# Fitting a minibinder to a YcgN family protein

The binder covered a patch of strands, loops and a short helix on the YcgN family cysteine cluster protein from the Acinetobacter calcoaceticus/baumannii complex. Aromatic and branched hydrophobic side chains made up most of this surface, with a few charges among them.

The target sequence: MEIRNKFWEKYKLEDLTRDEWELLCDKCGFCCSYKEYYSDINILIYTDLACRQLNLENHQCKNYKLRFELEASCENFRDIINSTLHLYPDTCAYKLLSENKKIPYWHPLLTGSYENIVKIVREELRLNLISIDDISEDEKHLHIVKWVEYKK

The starting minibinder, 70 residues long: SRAQTERLLQLLETNRAQAREVLADPSRLPPGKSREELREALERAERVAASDPGPEEVKAAMREIFDALH

Co-folded model of the target and the binder:
């Protein structure tokens, strides 16, 4: 048995089962957007340019099991969570649980469906993801949507 | 260092280009954002870029444009 009742209210993030962890993601797509880190000035740049493997209709990875083989920049979020959560949207359920906060009322675990997440992301995060394959290299700078100071 | 400031100025130039595109097309201005504030942020960023700035001045200009756009 991998899914405990109301696990998002009862347990710490590190105590979640693998199946609970996978359900906690609201599929906002932000983790699959292209990022660029400038270590000399400690600035991390975020874009609205999505990994080519992200299905833009439902924010699911087209080749989830093969993602690390198909995309060199793809990272296992569980491996980097403690160092990167502060960089993620305030609505991210992983971030909220790490801060002992409630998930949003529109979260699929509460509504019962992931169907509306693309619309919610557009409205709540003002993020309309575009495939990185659709943008020429010399236009990528026009797609910066956030930057932060980030130390290591 | 001087190399770090140059990198920041390149990023500031990117912010300035985004601001100019939004100012040229009012439909691109996000709801609740002021065209006047964006124009003022761009003007201050132009002055910063021309002033031989330190890195903190450049970051402050970047933040002003970002806040006016988002």
């Amino acid at each position: 048995m991998e899914i405990r009742n109301k696990f998002w209210e009862k347990y710490k993030l590190e105590d979640l089962t693998r199946d609970e962890w996978e359900l906690l993601c609201d599929k906002c797509g932000f983790c699959c957007s292209y990022k660029e880190y400038y270590s000399d000035i400690n600035i991390l740049i975020y874009t609205d340019l999505a990994c080519r493997q992200l299905n833009l209709e439902n924010h699911q990875c087209k080749n989830y099991k093969l993602r690390f083989e198909l995309e060199a920049s793809c990272e296992n979020f569980r491996d980097i969570i403690n160092s990167t959560l502060h960089l993620y949207p305030d609505t991210c359920a992983y971030k909220l649980l790490s801060e002992n906060k409630k998930i949003p009322y529109w979260h699929p675990l509460l509504t019962g469906s992931y169907e509306n997440i693309v619309k919610i992301v557009r409205e709540e995060l003002r993020l309309n993801l575009i495939s990185i394959d659709d943008i020429s290299e010399d236009e990528k700078h026009l797609h910066i949507v956030k930057w932060v100071e980030y130390k290591k | 260092s001087r190399a770090q400031t140059e990198r920041l100025l390149q990023l500031l130039e990117t912010n300035r280009a985004q601001a100019r595109e939004v100012l040229a097309d009012p439909s691109r201005l996000p709801p609740g954002k002021s065209r006047e504030e964006l124009r003022e942020a761009l003007e201050r960023a132009e002055r910063v870029a021309a002033s031989d700035p330190g890195p903190e001045e450049v970051k402050a200009a970047m933040r002003e444009i970002f806040d006016a756009l988002h």

All structures and binding effects here are model predictions, and experiments might show something different.

At the start, the binder's helix 1 ran from the target's Tyr38, Asp40, Ile41 and Ile43 to its His141 and Leu142. Helix 3 and the binder's tail followed the target from Val145 to Glu149. In each round, a script applied a few swaps to the running best.

## The contact faces of helices 1 and 3

Round 1, Thr14Ser/Gln18Glu, came out behind in the prediction. On helix 1, Thr14 had rested against the target's His141, while Gln18 had hydrogen-bonded to the target backbone at Leu142 and Ile144. Glutamate lacks glutamine's hydrogen-bond donor, which may have mattered in this setting, but the variant could not be placed reliably.

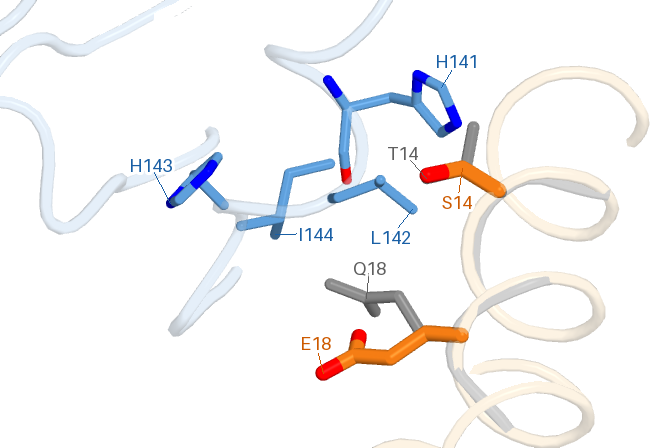
Gln18Glu and Thr14Ser are overlaid on the earlier pose near the target's His141 to Ile144, with old side chains gray, new ones orange and target residues blue. Dashes in these pictures mark polar contacts in a single prediction; the description keeps to bonds found in a majority of the models.

In round 2, Arg7Ile/Leu8Val/Arg63Ala brought a large predicted loss. The binder's Arg7 and Arg63 had formed salt bridges with the target's Asp40 and Glu149, respectively, and Leu8 had touched target Ile41. No dependable pose emerged. Removing charge pairs from both helices while shortening a hydrophobic side chain plausibly loosened the whole fit.

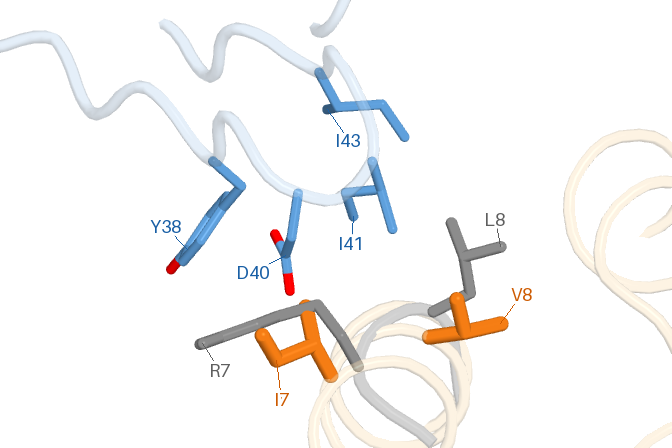
Arg7Ile and Leu8Val are overlaid on the earlier pose beside the target's Tyr38, Asp40 and Ile41.

Round 3 tried Leu11Glu/Asn15Gln/Met62Ile, which was predicted to diminish binding sharply. The binder's Leu11 had nestled against target Tyr38 and Ile43, while Met62 had leaned on target Trp147, a ring that Asn15 only grazed. A charge is usually costly among such nonpolar neighbors, though the variant's uncertain placement left that an inference.

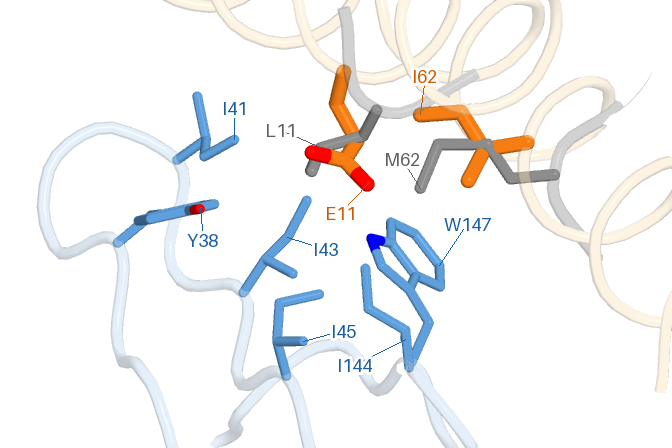
Leu11Glu and Met62Ile are shown with the target's Tyr38, Ile43 and Trp147.

For Asn15Asp/Glu21Leu/Arg63Leu in round 4, the predicted effect was negative. The binder's Glu21 had contacted target Leu142, and Arg63 had lain on target Trp147 while pairing with Glu149. Leucine can mimic arginine's greasy stem but not its charge. With no trustworthy pose, the cause stayed open, and the starting design remained the running best.

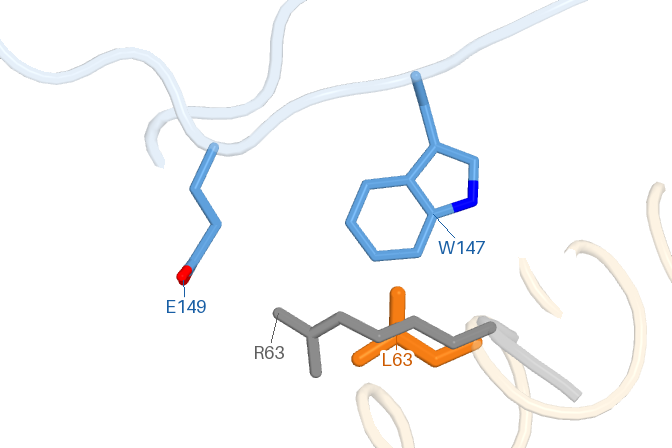
Arg63Leu is shown beside the target's Trp147 and Glu149.

## Around the target's Val145

Round 5, Glu21Tyr/Pro31Asp/His70Phe, was predicted to boost binding. Each position kept its target partner: Tyr21 met Leu142, the terminal Phe70 met Val145, and Asp31, in a loop, only brushed Arg126. Elsewhere, the binder's Lys59 settled onto target Trp147, while its Glu56 came near the like-charged target Glu149. The new rings may have suited their hydrophobic partners, but no swap was tested alone. All three were carried forward.

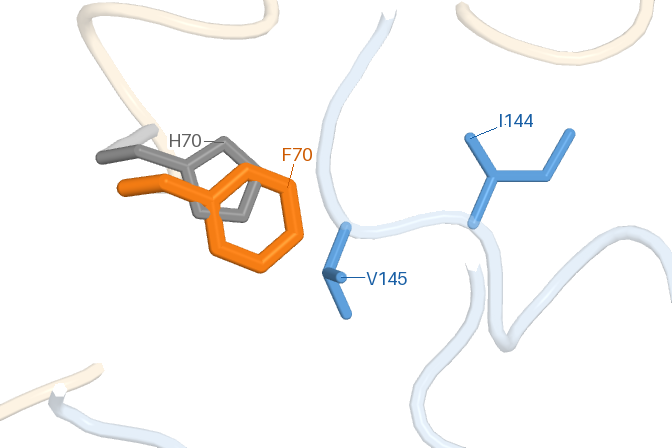
His70Phe is shown with the target's Ile144 and Val145.

With Thr14Ser/Gln18Glu/Phe66Tyr, round 6 came out far behind in the prediction. It repeated the round 1 pair and added a hydroxyl to Phe66, a helix 3 residue that had covered the target's Ile144, Val145 and Trp147. The model found no convincing arrangement, so there were no new contacts to interpret.

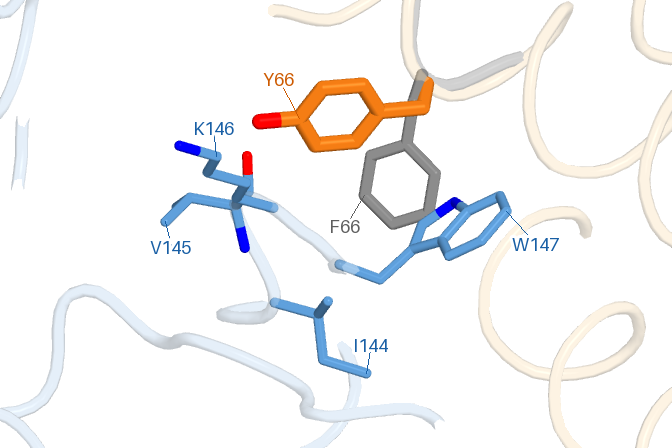
Phe66Tyr is overlaid on the earlier pose along the target's Ile144 to Trp147.

Round 7 combined Thr14Ser/Ala17Asp/Phe66Tyr for a predicted gain and became the running best. The binder's Ser14 stayed against target His141, and Asp17 hydrogen-bonded to that histidine, which alanine had hardly reached. Tyr66 bonded to the target's Val145 backbone, although Arg63 lost its salt bridge and Lys59 slipped off target Trp147. Since rounds 6 and 7 shared their other swaps, the difference lay in adding Asp17, keeping Gln18, or both.

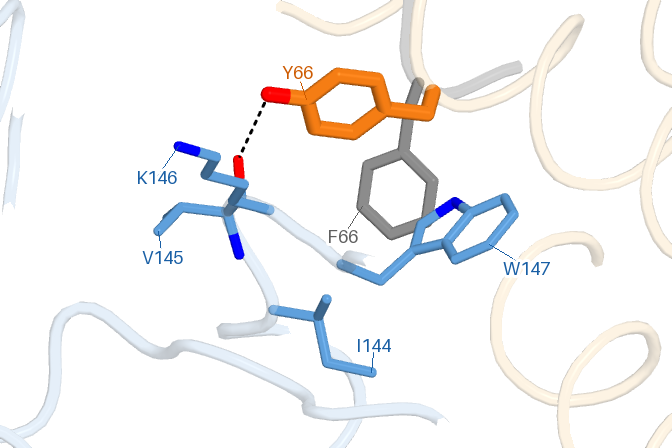
Phe66Tyr is shown with the target's Ile144, Val145, Lys146 and Trp147.

In round 8, Asp31Lys/Val58Ile/Phe70His was expected to be a stronger binder, and all three swaps were kept. The restored His70 still touched target Val145 and also hydrogen-bonded to its backbone, which a phenylalanine side chain cannot do. That may have helped. Lys31 only skimmed target Arg126, and position 58 on helix 3 had no lasting target contact before or after.

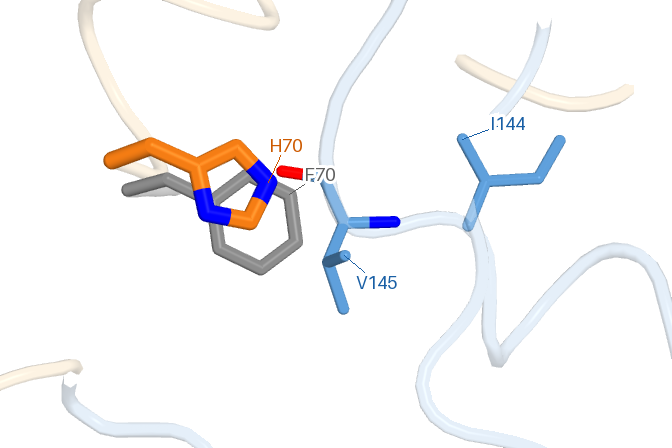
Phe70His is shown beside the target's Ile144 and Val145.

## Helix 1 and the target's Asp40 loop

Gln4Glu/Leu8Ser/Gln18Tyr gave a large predicted loss in round 9. The binder's Gln4 had hydrogen-bonded to the backbone of target Asp40 and, with Leu8, flanked target Ile41. The variant had no reliable pose, but each swap offered a possible reason: an acid beside an acid, a small polar group facing isoleucine, and a bulky ring where Gln18 had reached the target backbone.

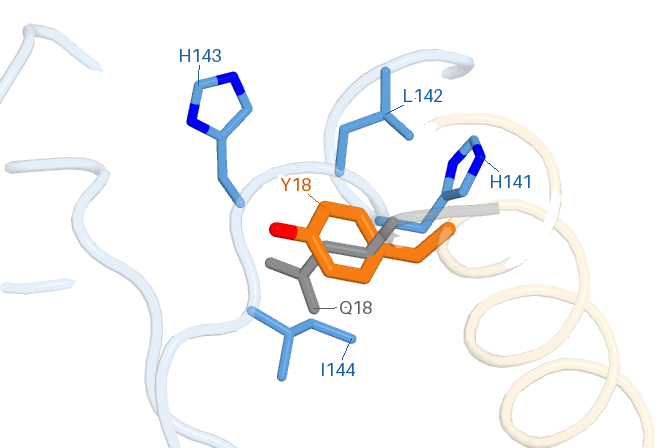
Gln18Tyr is shown with the target's His141, Leu142 and Ile144.

Round 10 introduced Gln4Leu/Arg7Asn/Ser14Pro, and the predicted effect was strongly negative. Leucine could not reproduce Gln4's hydrogen bond, nor asparagine Arg7's salt bridge, both made with target Asp40. Proline may also have distorted helix 1 opposite target His141. The binder's position was too uncertain to separate these possibilities.

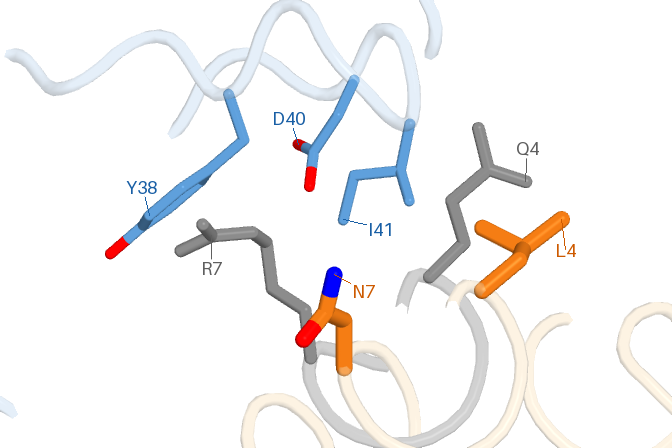
Arg7Asn and Gln4Leu are overlaid on the earlier pose near the target's Tyr38, Asp40 and Ile41.

## Helix 3 and the target's Trp147

Round 11, Asp17Val/Lys31Glu/Tyr66Leu, left predicted binding about level, so the running best stood. Val17 touched target His141 without the hydrogen bond, and Glu31 made no steady contact. Position 66 traded the target's Lys146 and Trp147 for Ile144 and Val145. Gains elsewhere, including a bond from the binder's His70 to the target's Ile144 backbone, perhaps balanced the losses.

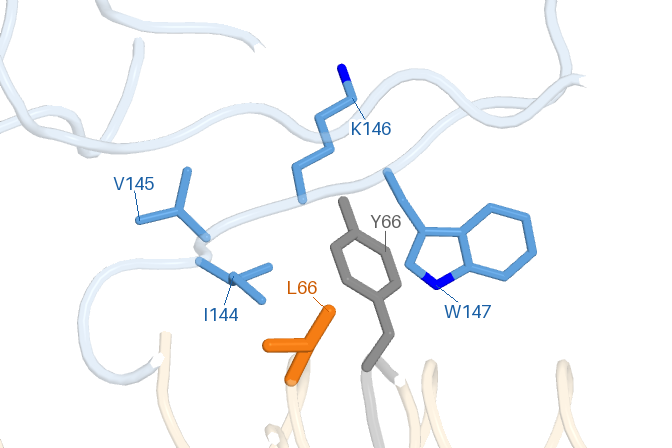
Tyr66Leu is shown along the target's Ile144 to Trp147.

The round 12 variant, Arg7Lys/Gln18Leu/Met62Tyr, was expected to be a much weaker binder. Lysine preserved the charge that had paired with target Asp40, but leucine could not make Gln18's hydrogen bonds, and a rigid tyrosine may have fitted target Trp147 less well than flexible methionine. No credible pose was available to check this.

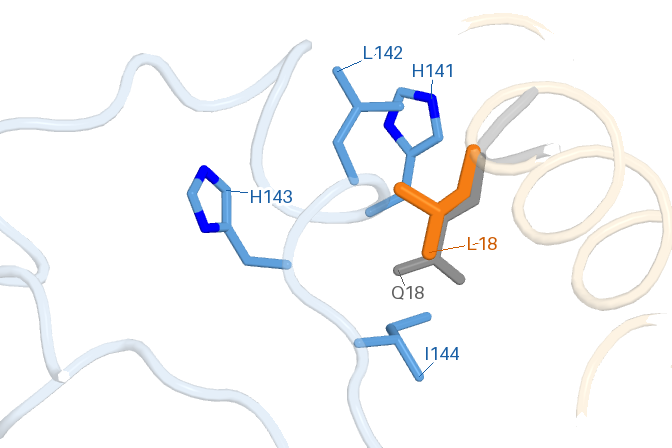
Gln18Leu is overlaid on the earlier pose beside the target's Leu142 and Ile144.

In round 13, Lys31Arg/Arg63Tyr was predicted to diminish binding. Arg31 remained at the fringe of target Arg126, while Tyr63 kept arginine's contact with target Trp147 and added a hydrogen bond to Glu149. The contacts did not explain the loss.

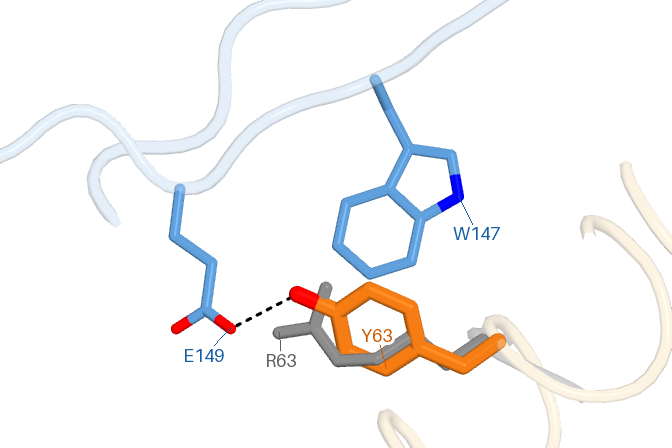
Arg63Tyr is shown with the target's Trp147 and Glu149.

Round 14 tested Lys31Pro/Met62Arg/Tyr66Phe, which came out far behind in the prediction. The binder's Met62 and Tyr66 had both pressed against target Trp147, and the variant could not be positioned with confidence. Arginine may have been too polar there, or proline may have reshaped the loop. Every variant replacing Met62 had fared badly, though always with other swaps alongside.

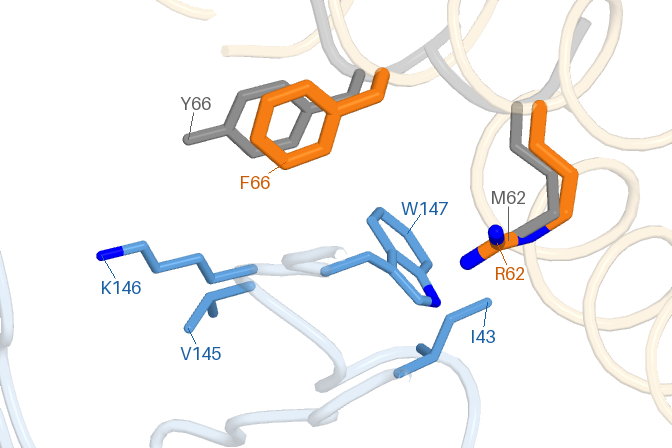
Tyr66Phe and Met62Arg are shown with the target's Ile43, Val145 and Trp147.

## From the target's Leu142 to Glu149

Asn15Ala/Gln18Glu, in round 15, came out ahead in the prediction and became the running best. Ala15 gave up a marginal contact with target Trp147, and Glu18 stayed against target Leu142 without glutamine's backbone bonds. Meanwhile, the binder's Lys59 regained target Trp147, and Tyr66 shifted from target Lys146 to Ile144.

Gln18Glu had been part of the losses in rounds 1 and 6, so its effect probably depended on its neighbors, which now included Ala15 and Asp17. In this setting, Gln18's hydrogen bonds appeared dispensable.

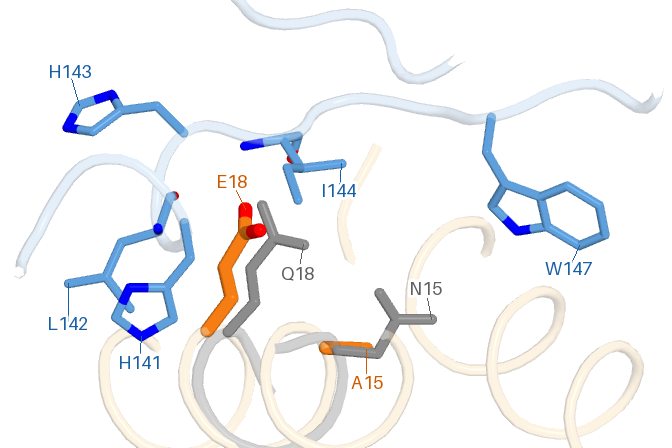
Gln18Glu and Asn15Ala are shown with the target's Leu142, Ile144 and Trp147.

For round 16, Ser14Gly/Tyr66Phe/His70Tyr, the predicted loss was large. His70 had hydrogen-bonded to the target's Ile144 backbone and, through its own backbone, to target Arg126; Tyr70 scarcely reached either. Gly14 only grazed target His141, and Glu18 lost target Leu142, although Phe66 stayed seated on the strand. A looser tail and a helix-weakening glycine were both plausible causes.

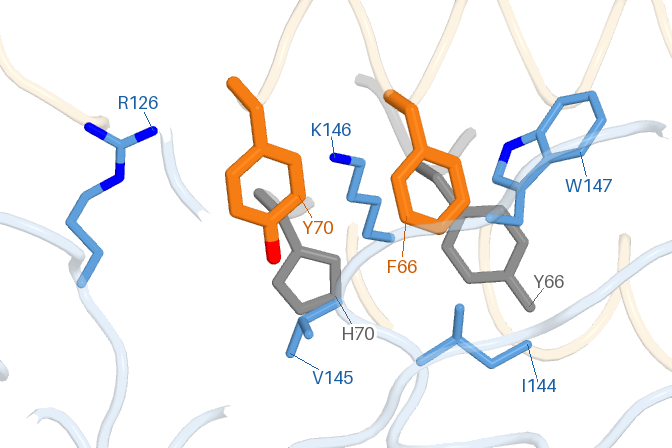
Tyr66Phe and His70Tyr are shown with the target's Arg126 and Ile144 to Trp147.

Round 17 made Lys31Tyr/Lys59Asn, which was predicted to diminish binding greatly. Tyr31, like lysine, hardly met target Arg126. On helix 3, Asn59 still touched target Trp147 but lost the salt bridge to Glu149. That missing charge pair seemed the likelier cause, though the swaps were not tested separately.

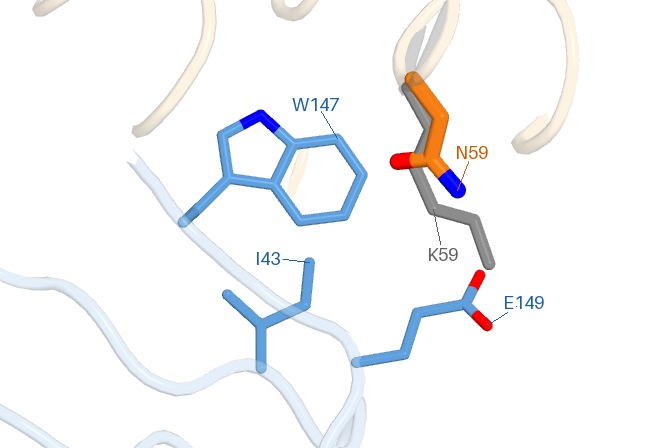
Lys59Asn is shown with the target's Ile43, Trp147 and Glu149.

## The interface as a whole

The overall best was the round 15 design, expected to be a far stronger binder than the start. It carried Thr14Ser/Asn15Ala/Ala17Asp/Gln18Glu/Glu21Tyr/Pro31Lys/Val58Ile/Phe66Tyr.

Its sequence: SRAQTERLLQLLESARDEARYVLADPSRLPKGKSREELREALERAERVAASDPGPEEIKAAMREIYDALH

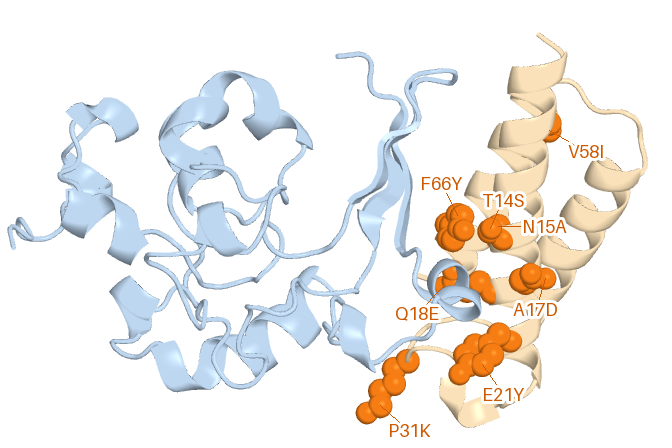
The final complex shows the target in pale blue and the binder in pale orange, with side chains that differ from the start as orange spheres.

Because swaps came in groups, lessons about single positions remained inferences. On helix 1, the predictions favored Gln4 and Arg7 as hydrogen-bonding and charged partners for the target's Asp40, with hydrophobic Leu8 and Leu11 covering its Tyr38, Ile41 and Ile43. Farther along, they favored a small Ser14 and a hydrogen-bonding Asp17 at target His141, and Tyr21 at target Leu142. Glu18 was favored only in the company of Ala15 and Asp17.

On helix 3 and the tail, the predictions favored a positive Lys59 opposite target Glu149, long flexible Met62 and Arg63 against target Trp147, a sizeable side chain such as tyrosine or perhaps leucine at position 66, and a His70 able to bond to the target backbone. They disfavored combinations that stripped the binder's salt bridges, put charged or small polar groups at its hydrophobic contacts, or placed proline or glycine within helix 1.